Sequence changes in a nanobody against a fibronectin type-III domain

The most distinctive feature of the site is an acidic residue, an aspartate on an exposed strand, which the starting nanobody met with a whole cluster of neighbouring residues. The target was a fibronectin type-III domain-containing protein from Euteleosteomorpha. The structures were modelled, and every verdict on binding was read from a predicted interface score; nothing was measured.

Target sequence: MDPPKEMTVSYATEDSVTISWLRPFAPFDYYKMSCQSARGPVDSVVIDNNVTNYTLSSLHSATEYEINLNAVRGSQESKSITTSVFTGLTSDPLLSFLTPYDPVLPQL

Starting nanobody: EVQLVESGGGQVETGGSLRLSCQASGSTSSIKLMAWFRQRPGKEREFVATISWYLGQITYGSSVKGRFTISRDNAKSTVYLQMNSLKPEDTAVYYCYADTRYGDSWGQGTQVTVSS

Predicted complex (target, then binder):
């Protein structure tokens, strides 16, 4: 079974991150998303199979998180896809275009 | 290892409420999330609600959103599912689930029956 596709960060604030992706081709029951800061514990959620975005809330500010996402069907799990995001000190909210999260932040 | 014990199932009329409990024991520090799943008659197991272990992220399945509420008591390692505005289609065996560092754990399930 194939993983989710093209995971991107579409919006981020000092304490939240919105992740977007494309559905797998194969049938599946739900997504699992995990996040972890450096040396922090892994936190996880189950996400309904009928959405392609999710907002992680209550994150620590100025912190880099590794986000993993995979699809689950019964006892089978797809491979994970991974992205990194930084919850920066400065919020630069998307106004009219929901400006995609600037990927330059992880390079600082 | 983590062991999960559900309670609170039973029979209720349409429009009624029930509260399920799931107590975790054993290596509970290994838990990454806890969740409720259900299996309706003739259907496969489906996602109902989750709560993440550290940050408290909460998600719901679309069929229960707005009617069910998941919550947690950290001191008791217990997760609850408050089910309101119950419908006959909510009739199912409800399973507690934990995703842990050592693998998945499932409870034995508790029957919920919603009569017309």
């Amino acid at each position: 079974m194939d993983p989710p596709k093209e995971m991107t960060v579409s919006y981020a604030t000092e304490d939240s991150v919105t992740i977007s992706w494309l559905r797998p081709f194969a049938p599946f029951d739900y997504y699992k998303m995990s996040c972890q800061s450096a040396r922090g514990p892994v936190d996880s959620v189950v996400i309904d199979n009928n959405v392609t975005n999710y907002t992680l809330s209550s994150l620590h500010s100025a912190t880099e998180y590794e986000i993993n996402l995979n699809a689950v069907r019964g006892s089978q799990e797809s491979k994970s896809i991974t992205t990194s995001v930084f919850t920066g000190l400065t919020s630069d909210p998307l106004l009219s275009f929901l400006t995609p999260y600037d990927p330059v932040l992880p390079q600082l | 290892e983590v062991q999960l014990v559900e309670s609170g199932g039973g029979q209720v009329e349409t429009g009624g409420s029930l509260r399920l409990s799931c107590q975790a024991s054993g290596s509970t520090s290994s838990i990454k999330l806890m969740a409720w799943f259900r299996q309706r008659p003739g259907k496969e197991r489906e996602f109902v609600a989750t709560i993440s272990w550290y940050l408290g992220q909460i998600t719901y399945g679309s069929s229960v959103k707005g009617r069910f509420t998941i919550s947690r008591d950290n001191a008791k390692s217990t997760v609850y599912l408050q089910m309101n505005s119950l419908k006959p289609e909510d009739t199912a065996v409800y399973y507690c689930y934990a995703d842990t560092r050592y693998g998945d754990s499932w409870g034995q399930g508790t029957q919920v029956t919603v009569s017309s």

Residues are numbered sequentially along each chain. The aspartate is target D43. Binder S52 hydrogen-bonded to it, while W53, Y54 and L55, also in CDR2, reached it through their backbones. Beside it, target V45 and V46 offered a greasy strip to binder L33, F47, T50 and Q57. Target K32 formed a salt bridge with binder D99 in CDR3. Each variant below was built on the best design so far.

1. The first variant combined L55I and T59I in CDR2. L55 packed on target D43 and hydrogen-bonded to it through its backbone; T59 packed on target Y54 and hydrogen-bonded to the backbone of target V46. The pair was expected to weaken binding considerably, and the starting design was kept. I55 preserved both contacts with D43, whereas I59 packed on target V45, I47 and Y54 but lost the hydrogen bond, probably because its side chain is nonpolar.

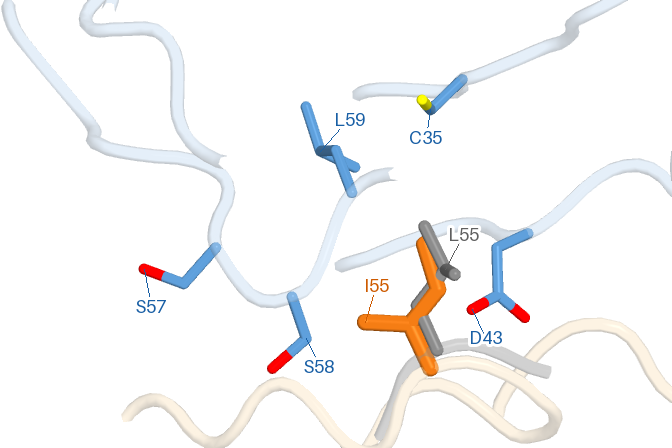
Close-up of L55I, with the old side chain in gray, the new one in orange and target residues, including D43 and S58, in blue. Each close-up shows one of several predicted models, with close polar atoms joined by dashes; only those that persist from model to model count as bonds in the text.

2. The second variant carried D99T in CDR3, at the residue that formed the salt bridge with target K32. From what the model said, D99T likely diminished binding, and the design stayed unchanged. T99 made only slight contact with target S44. The likely reason is charge: threonine has none to offer the lysine.

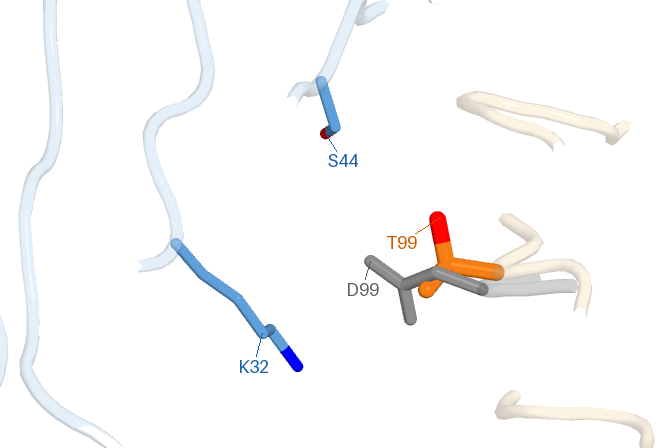
Close-up of D99T near target K32 and S44.

3. L33Y and S52R were introduced together. L33, in CDR1, packed on target S44, V45 and V46; S52 hydrogen-bonded to target D43. What the pair did, basically, was reduce predicted binding by a wide margin, so neither substitution was kept. The model gave no reliable placement for the variant. Both new side chains are much larger, which may have been hard to accommodate.

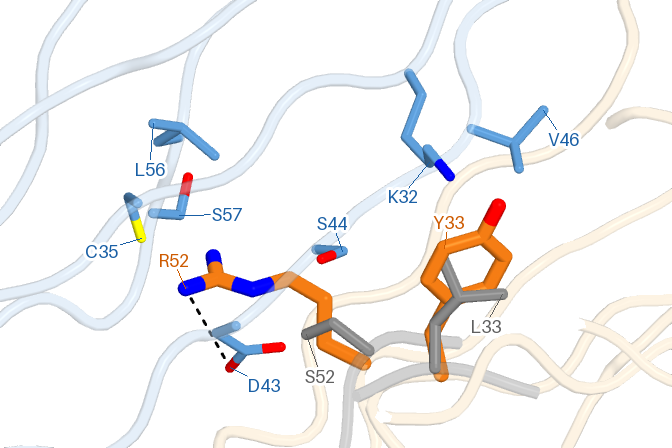
Close-up of L33Y and S52R, with target D43, S44 and V46 among the residues drawn.

4. Y54L was paired with Q57L. Y54 packed on target P41 and D43, with a backbone hydrogen bond to D43; Q57 packed on target V45, L56 and S57 and hydrogen-bonded to the backbone of S57. Summary for the pair: a large predicted setback, and the starting design remained the best. No trustworthy pose emerged, but leucine cannot replace the side-chain hydrogen bond of Q57.

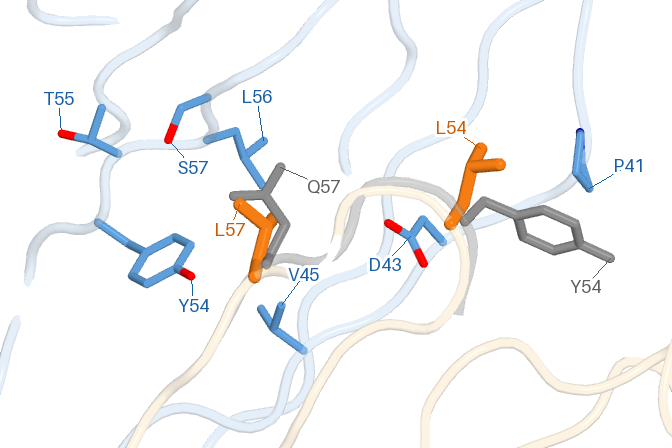
Close-up of Y54L and Q57L, with target P41, D43, L56 and S57 among the residues drawn.

5. G56P in CDR2 was joined by Y97R in CDR3. G56 touched target D43 only lightly, and Y97 had a similarly slight contact with target K32. The interaction made by this variant was predicted to lose much strength against the best design so far, which was retained. P56 packed on target S58 and R97 hydrogen-bonded to target Y30, yet the hydrogen bond from S52 to D43 disappeared. An arginine near target K32 may also have brought unfavourable like charge.

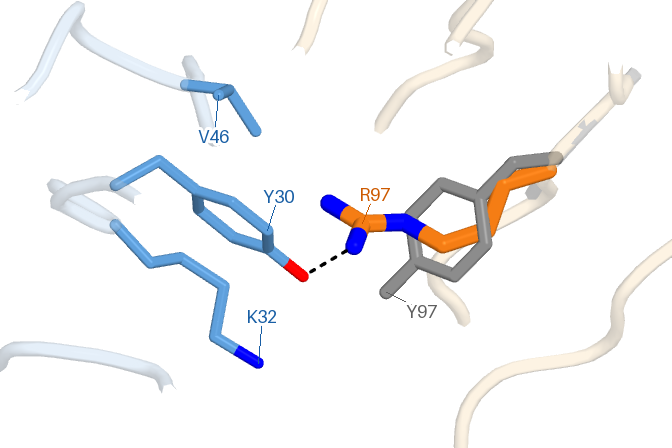
Close-up of Y97R, with target Y30, K32 and V46.

6. S52D and Q57S were tested together, again replacing the partner of target D43 and the residue bound to the backbone of target S57. The pair was expected to weaken binding strongly, and it was not carried forward. The interface was not modelled with confidence. One plausible contribution was repulsion between a new aspartate and target D43.

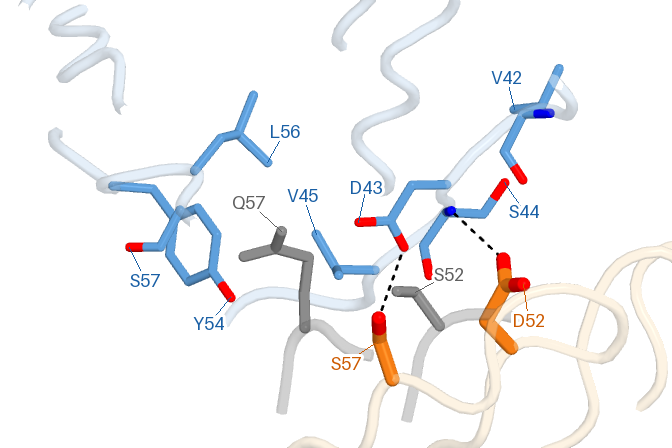
Close-up of S52D and Q57S, with target D43, L56 and S57 among the residues drawn.

7. Y97A removed the aromatic side chain that lay lightly against target K32. From what the model said, Y97A likely diminished binding, and Y97 was retained. A97 had no lasting contact with the target, although F47 now packed on target Y30 and T59 on target V46. The loss of a large aromatic group is the simplest explanation.

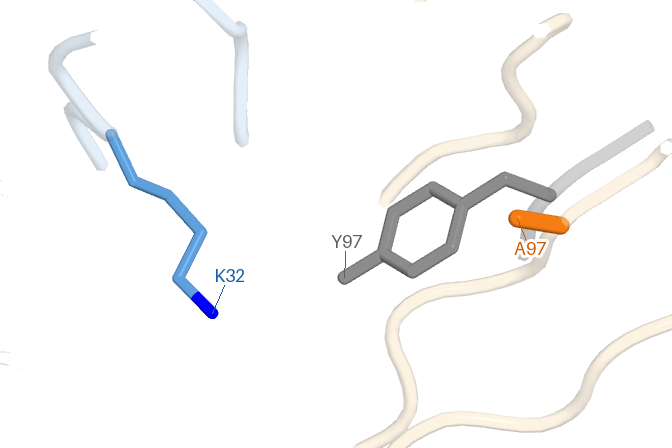
Close-up of Y97A near target K32.

8. Y54R changed the CDR2 residue that packed on target P41 and D43 and hydrogen-bonded to D43 through its backbone. What Y54R did, basically, was reduce predicted binding, and the starting design still stood. R54 kept the backbone hydrogen bond and the packing on P41, but not the packing on D43, and S52 lost its hydrogen bond there. The opposite charge of arginine evidently did not compensate in the model.

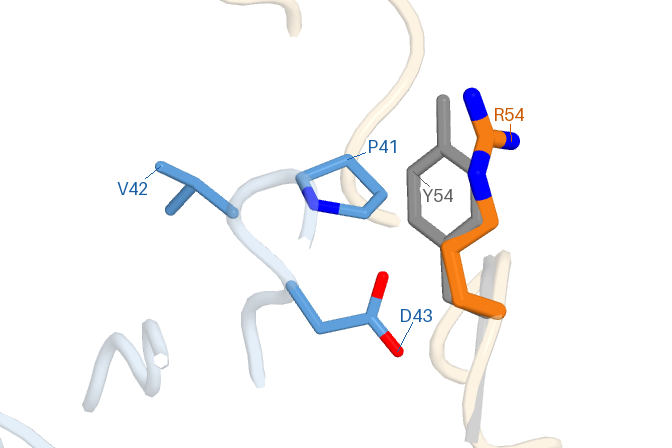
Close-up of Y54R, with target P41, V42 and D43.

9. T50I and L55F were combined in CDR2. T50 packed on target V46, while L55 packed on target D43 and held it through a backbone hydrogen bond. Summary for the pair: a large predicted setback, with neither substitution retained. The model could not place the variant dependably. Both side chains became bulkier, so crowding is possible, though the two effects cannot be separated.

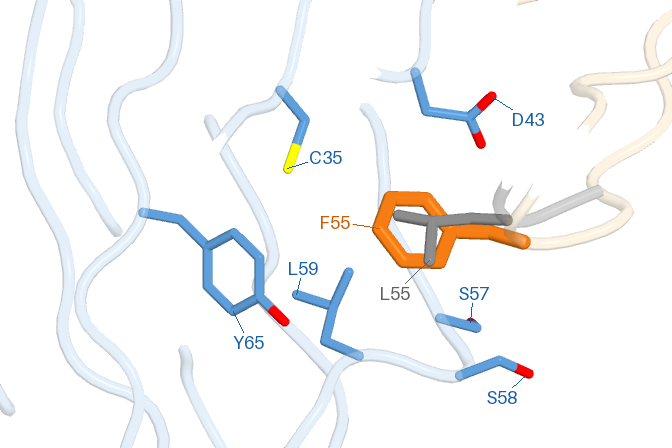
Close-up of L55F, with target D43, S58 and Y65 among the residues drawn.

10. K32L in CDR1 was paired with Y97R. Binder K32 packed on target V42 and shared a backbone-to-backbone hydrogen bond with target S44; Y97 lay lightly against target K32. The interaction made by this variant was predicted to lose much strength against the best design so far, and the starting sequence was retained. With no dependable pose, the contacts offered no explanation.

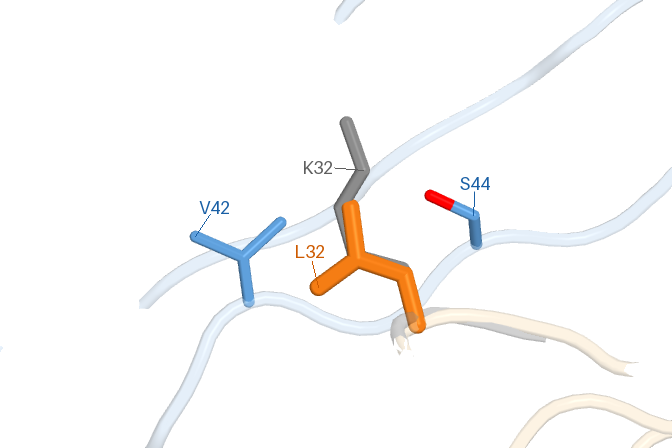
Close-up of K32L, with target V42 and S44.

11. L33H replaced the leucine that packed on target S44, V45 and V46. L33H was expected to improve binding, and it became part of the best design so far. H33 hydrogen-bonded to target S44 while still packing on S44 and V46. D99 also gained a hydrogen bond to S44, and T50 packed on V45. A polar side chain probably suited the serine better than leucine did.

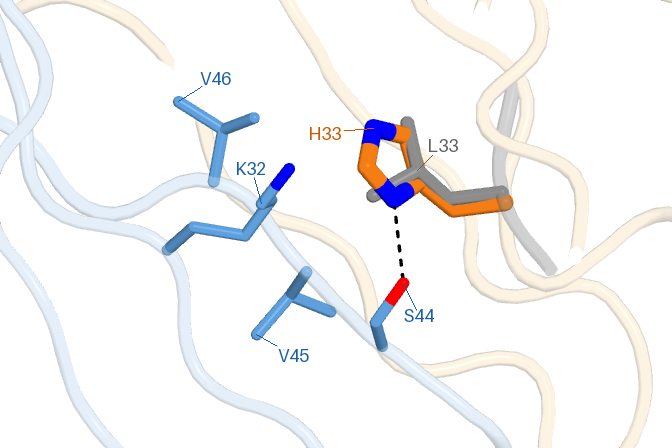
Close-up of L33H, with target K32, S44, V45 and V46.

12. S52T was made on the H33 design, at the serine hydrogen-bonded to target D43. From what the model said, S52T likely diminished binding greatly, and S52 was kept. The pose was too uncertain to interpret in detail. Threonine retains the hydroxyl group, so its extra bulk is the likelier problem.

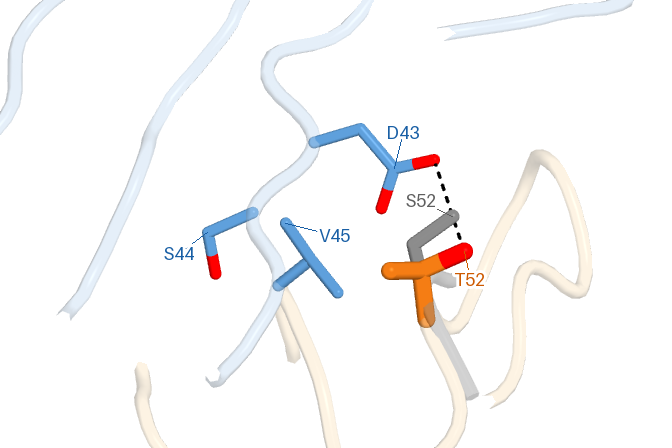
Close-up of S52T, with target D43, S44 and V45.

13. D99W replaced the aspartate that now both paired with target K32 and hydrogen-bonded to target S44. What D99W did, basically, was reduce predicted binding severely, leaving the H33 design in place. No firm pose was obtained. Tryptophan is large and uncharged, so it could not have preserved the salt bridge.

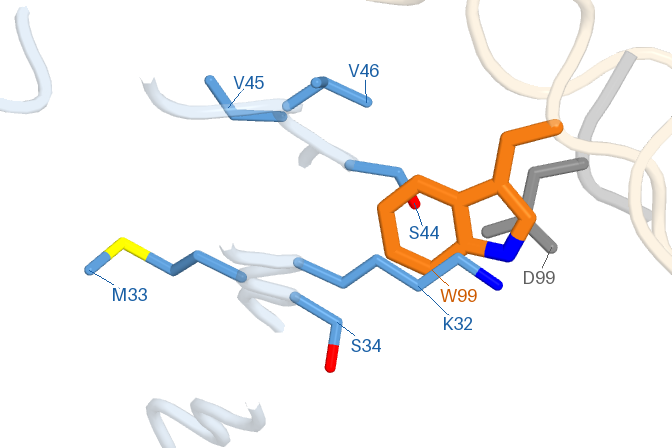
Close-up of D99W, with target K32, S44 and V46 among the residues drawn.

14. K32R was combined with T59L. Binder K32 packed on target V42 and paired with target S44 backbone to backbone; T59 hydrogen-bonded to the backbone of target V46 and packed on target Y54. Summary for the pair: a large predicted setback, and the H33 design was kept. The placement was unreliable. Leucine would lose the side-chain hydrogen bond of T59, but the contribution of K32R remained unresolved.

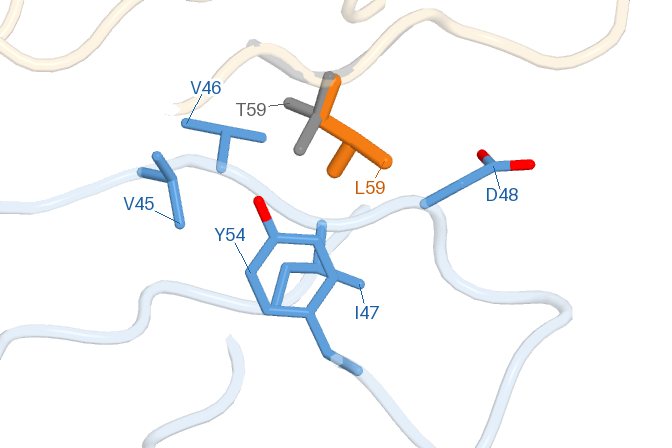
Close-up of T59L laid onto the earlier design's pose, with target V46 and Y54 among the residues drawn.

15. Y54N and Q57N were introduced together. Y54 packed on target P41 and D43, and Q57 on target V45, L56 and S57, with hydrogen bonds as before. The interaction made by this variant was predicted to gain strength over the best design so far, and both substitutions were carried forward. N54 kept its predecessor's contacts and added a side-chain hydrogen bond to D43; N57 lost only the packing on V45. The added polar contact may have helped, though the pair was not separated.

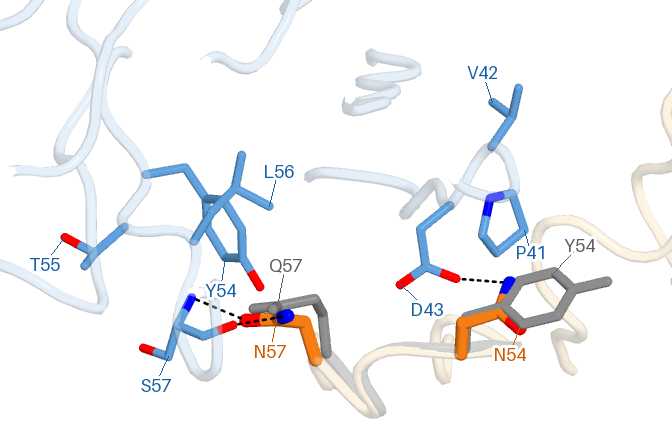
Close-up of Y54N and Q57N, with target P41, D43, L56 and S57 among the residues drawn.

16. N57H was joined by I58Y. N57 packed on target L56 and S57 and hydrogen-bonded to the backbone of S57, while I58 only grazed target Y54. The pair was expected to weaken binding considerably, so N57 and I58 remained. H57 and Y58 reproduced the earlier contacts, and T50 even packed on target V46. The contacts therefore did not explain the loss.

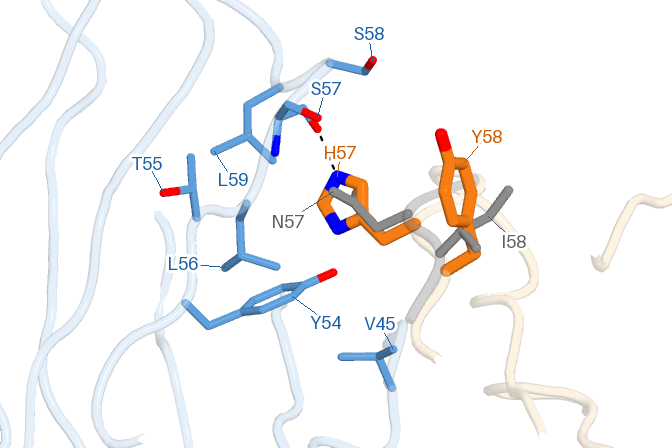
Close-up of N57H and I58Y, with target Y54, L56 and S57 among the residues drawn.

17. Y97K again altered the tyrosine beside target K32. From what the model said, Y97K likely diminished binding greatly, and it was discarded. K97 hydrogen-bonded to target Y30 and to the backbone of target G74, but the whole pose shifted, and binder K32 lost its backbone hydrogen bond to target S44. Placing a positive charge near target K32 was probably unfavourable.

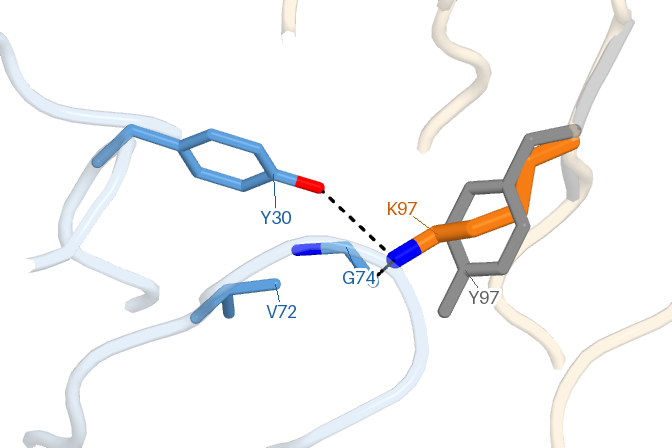
Close-up of Y97K, with the old binder laid onto the new pose and target Y30, V72 and G74 drawn.

18. H33S was paired with T59Y. H33 packed on target K32, S44 and V46 and hydrogen-bonded to S44; T59 hydrogen-bonded to the backbone of target V46 and packed on target Y54. What the pair did, basically, was boost predicted binding, and both substitutions were carried forward. S33 kept the hydrogen bond to S44 with less packing. Y59 lost the one to V46 but packed on target I47, D48 and Y54, perhaps because its aromatic side chain is larger. D104 also gained a salt bridge with target K32.

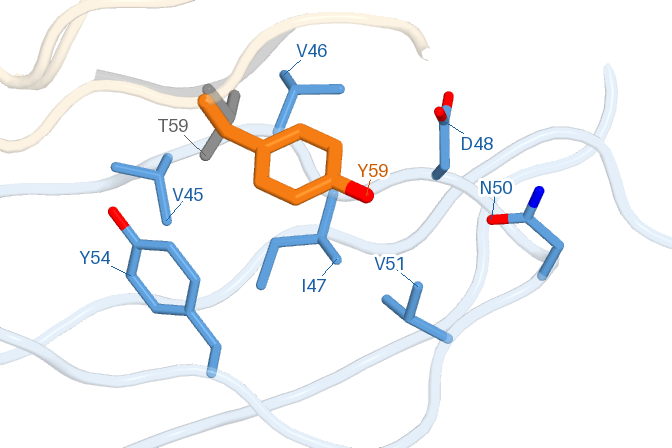
Close-up of T59Y, with target V46, I47, D48 and Y54 among the residues drawn.

19. N54H was combined with Y59T, a return to the original residue at 59. N54 packed on and hydrogen-bonded to target D43, and Y59 packed on target I47, D48 and Y54. Summary for the pair: a neutral change by prediction, so N54 and Y59 stayed. H54 reproduced every contact of N54, while T59 regained its hydrogen bond to the backbone of V46. That polar contact may have offset the lost aromatic packing.

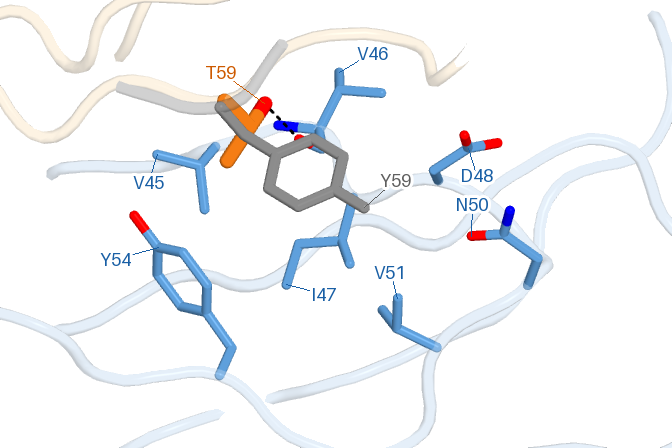
Close-up of Y59T, with target V46, I47, D48 and Y54 among the residues drawn.

The overall best was thus the design from the eighteenth variant, which differed from the start by L33S, Y54N, Q57N and T59Y and was predicted to bind far better.

Final nanobody: EVQLVESGGGQVETGGSLRLSCQASGSTSSIKSMAWFRQRPGKEREFVATISWNLGNIYYGSSVKGRFTISRDNAKSTVYLQMNSLKPEDTAVYYCYADTRYGDSWGQGTQVTVSS

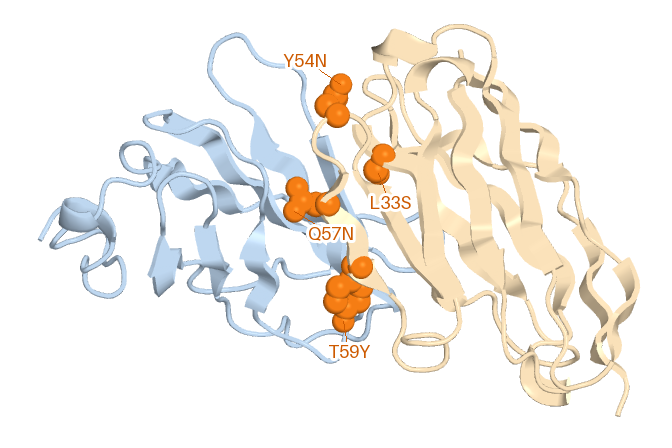
The whole final complex, with the target in pale blue, the binder in pale orange and the side chains that differ from the start as orange spheres.

Taken together, the predictions favored a polar, closely fitted CDR2 around target D43. Position 52 wanted serine: even the small step to threonine was costly. Position 54 favored asparagine, with histidine apparently tolerated, while arginine was worse despite its opposite charge. At 57, asparagine was favored, though every test there involved a second substitution. L55 was best left alone on similarly limited evidence.

Next to target S44, position 33 favored a modest polar side chain, first histidine and then serine, the latter tested only alongside T59Y. In CDR3, the predictions favored aspartate at 99, facing target K32, and tyrosine at 97, where alanine was worse and lysine much worse. Position 59 accepted threonine or tyrosine, whereas isoleucine and leucine appeared only in losing pairs. Binder K32 also seemed best retained, though its replacements were never tested alone.

The main things to avoid were therefore added bulk at 52, loss of the negative charge at 99 and a positive charge at 97. The framework contacts of F37 with target Y30, and of F47 with target V46 and D48, were never altered, so their importance remained an open question.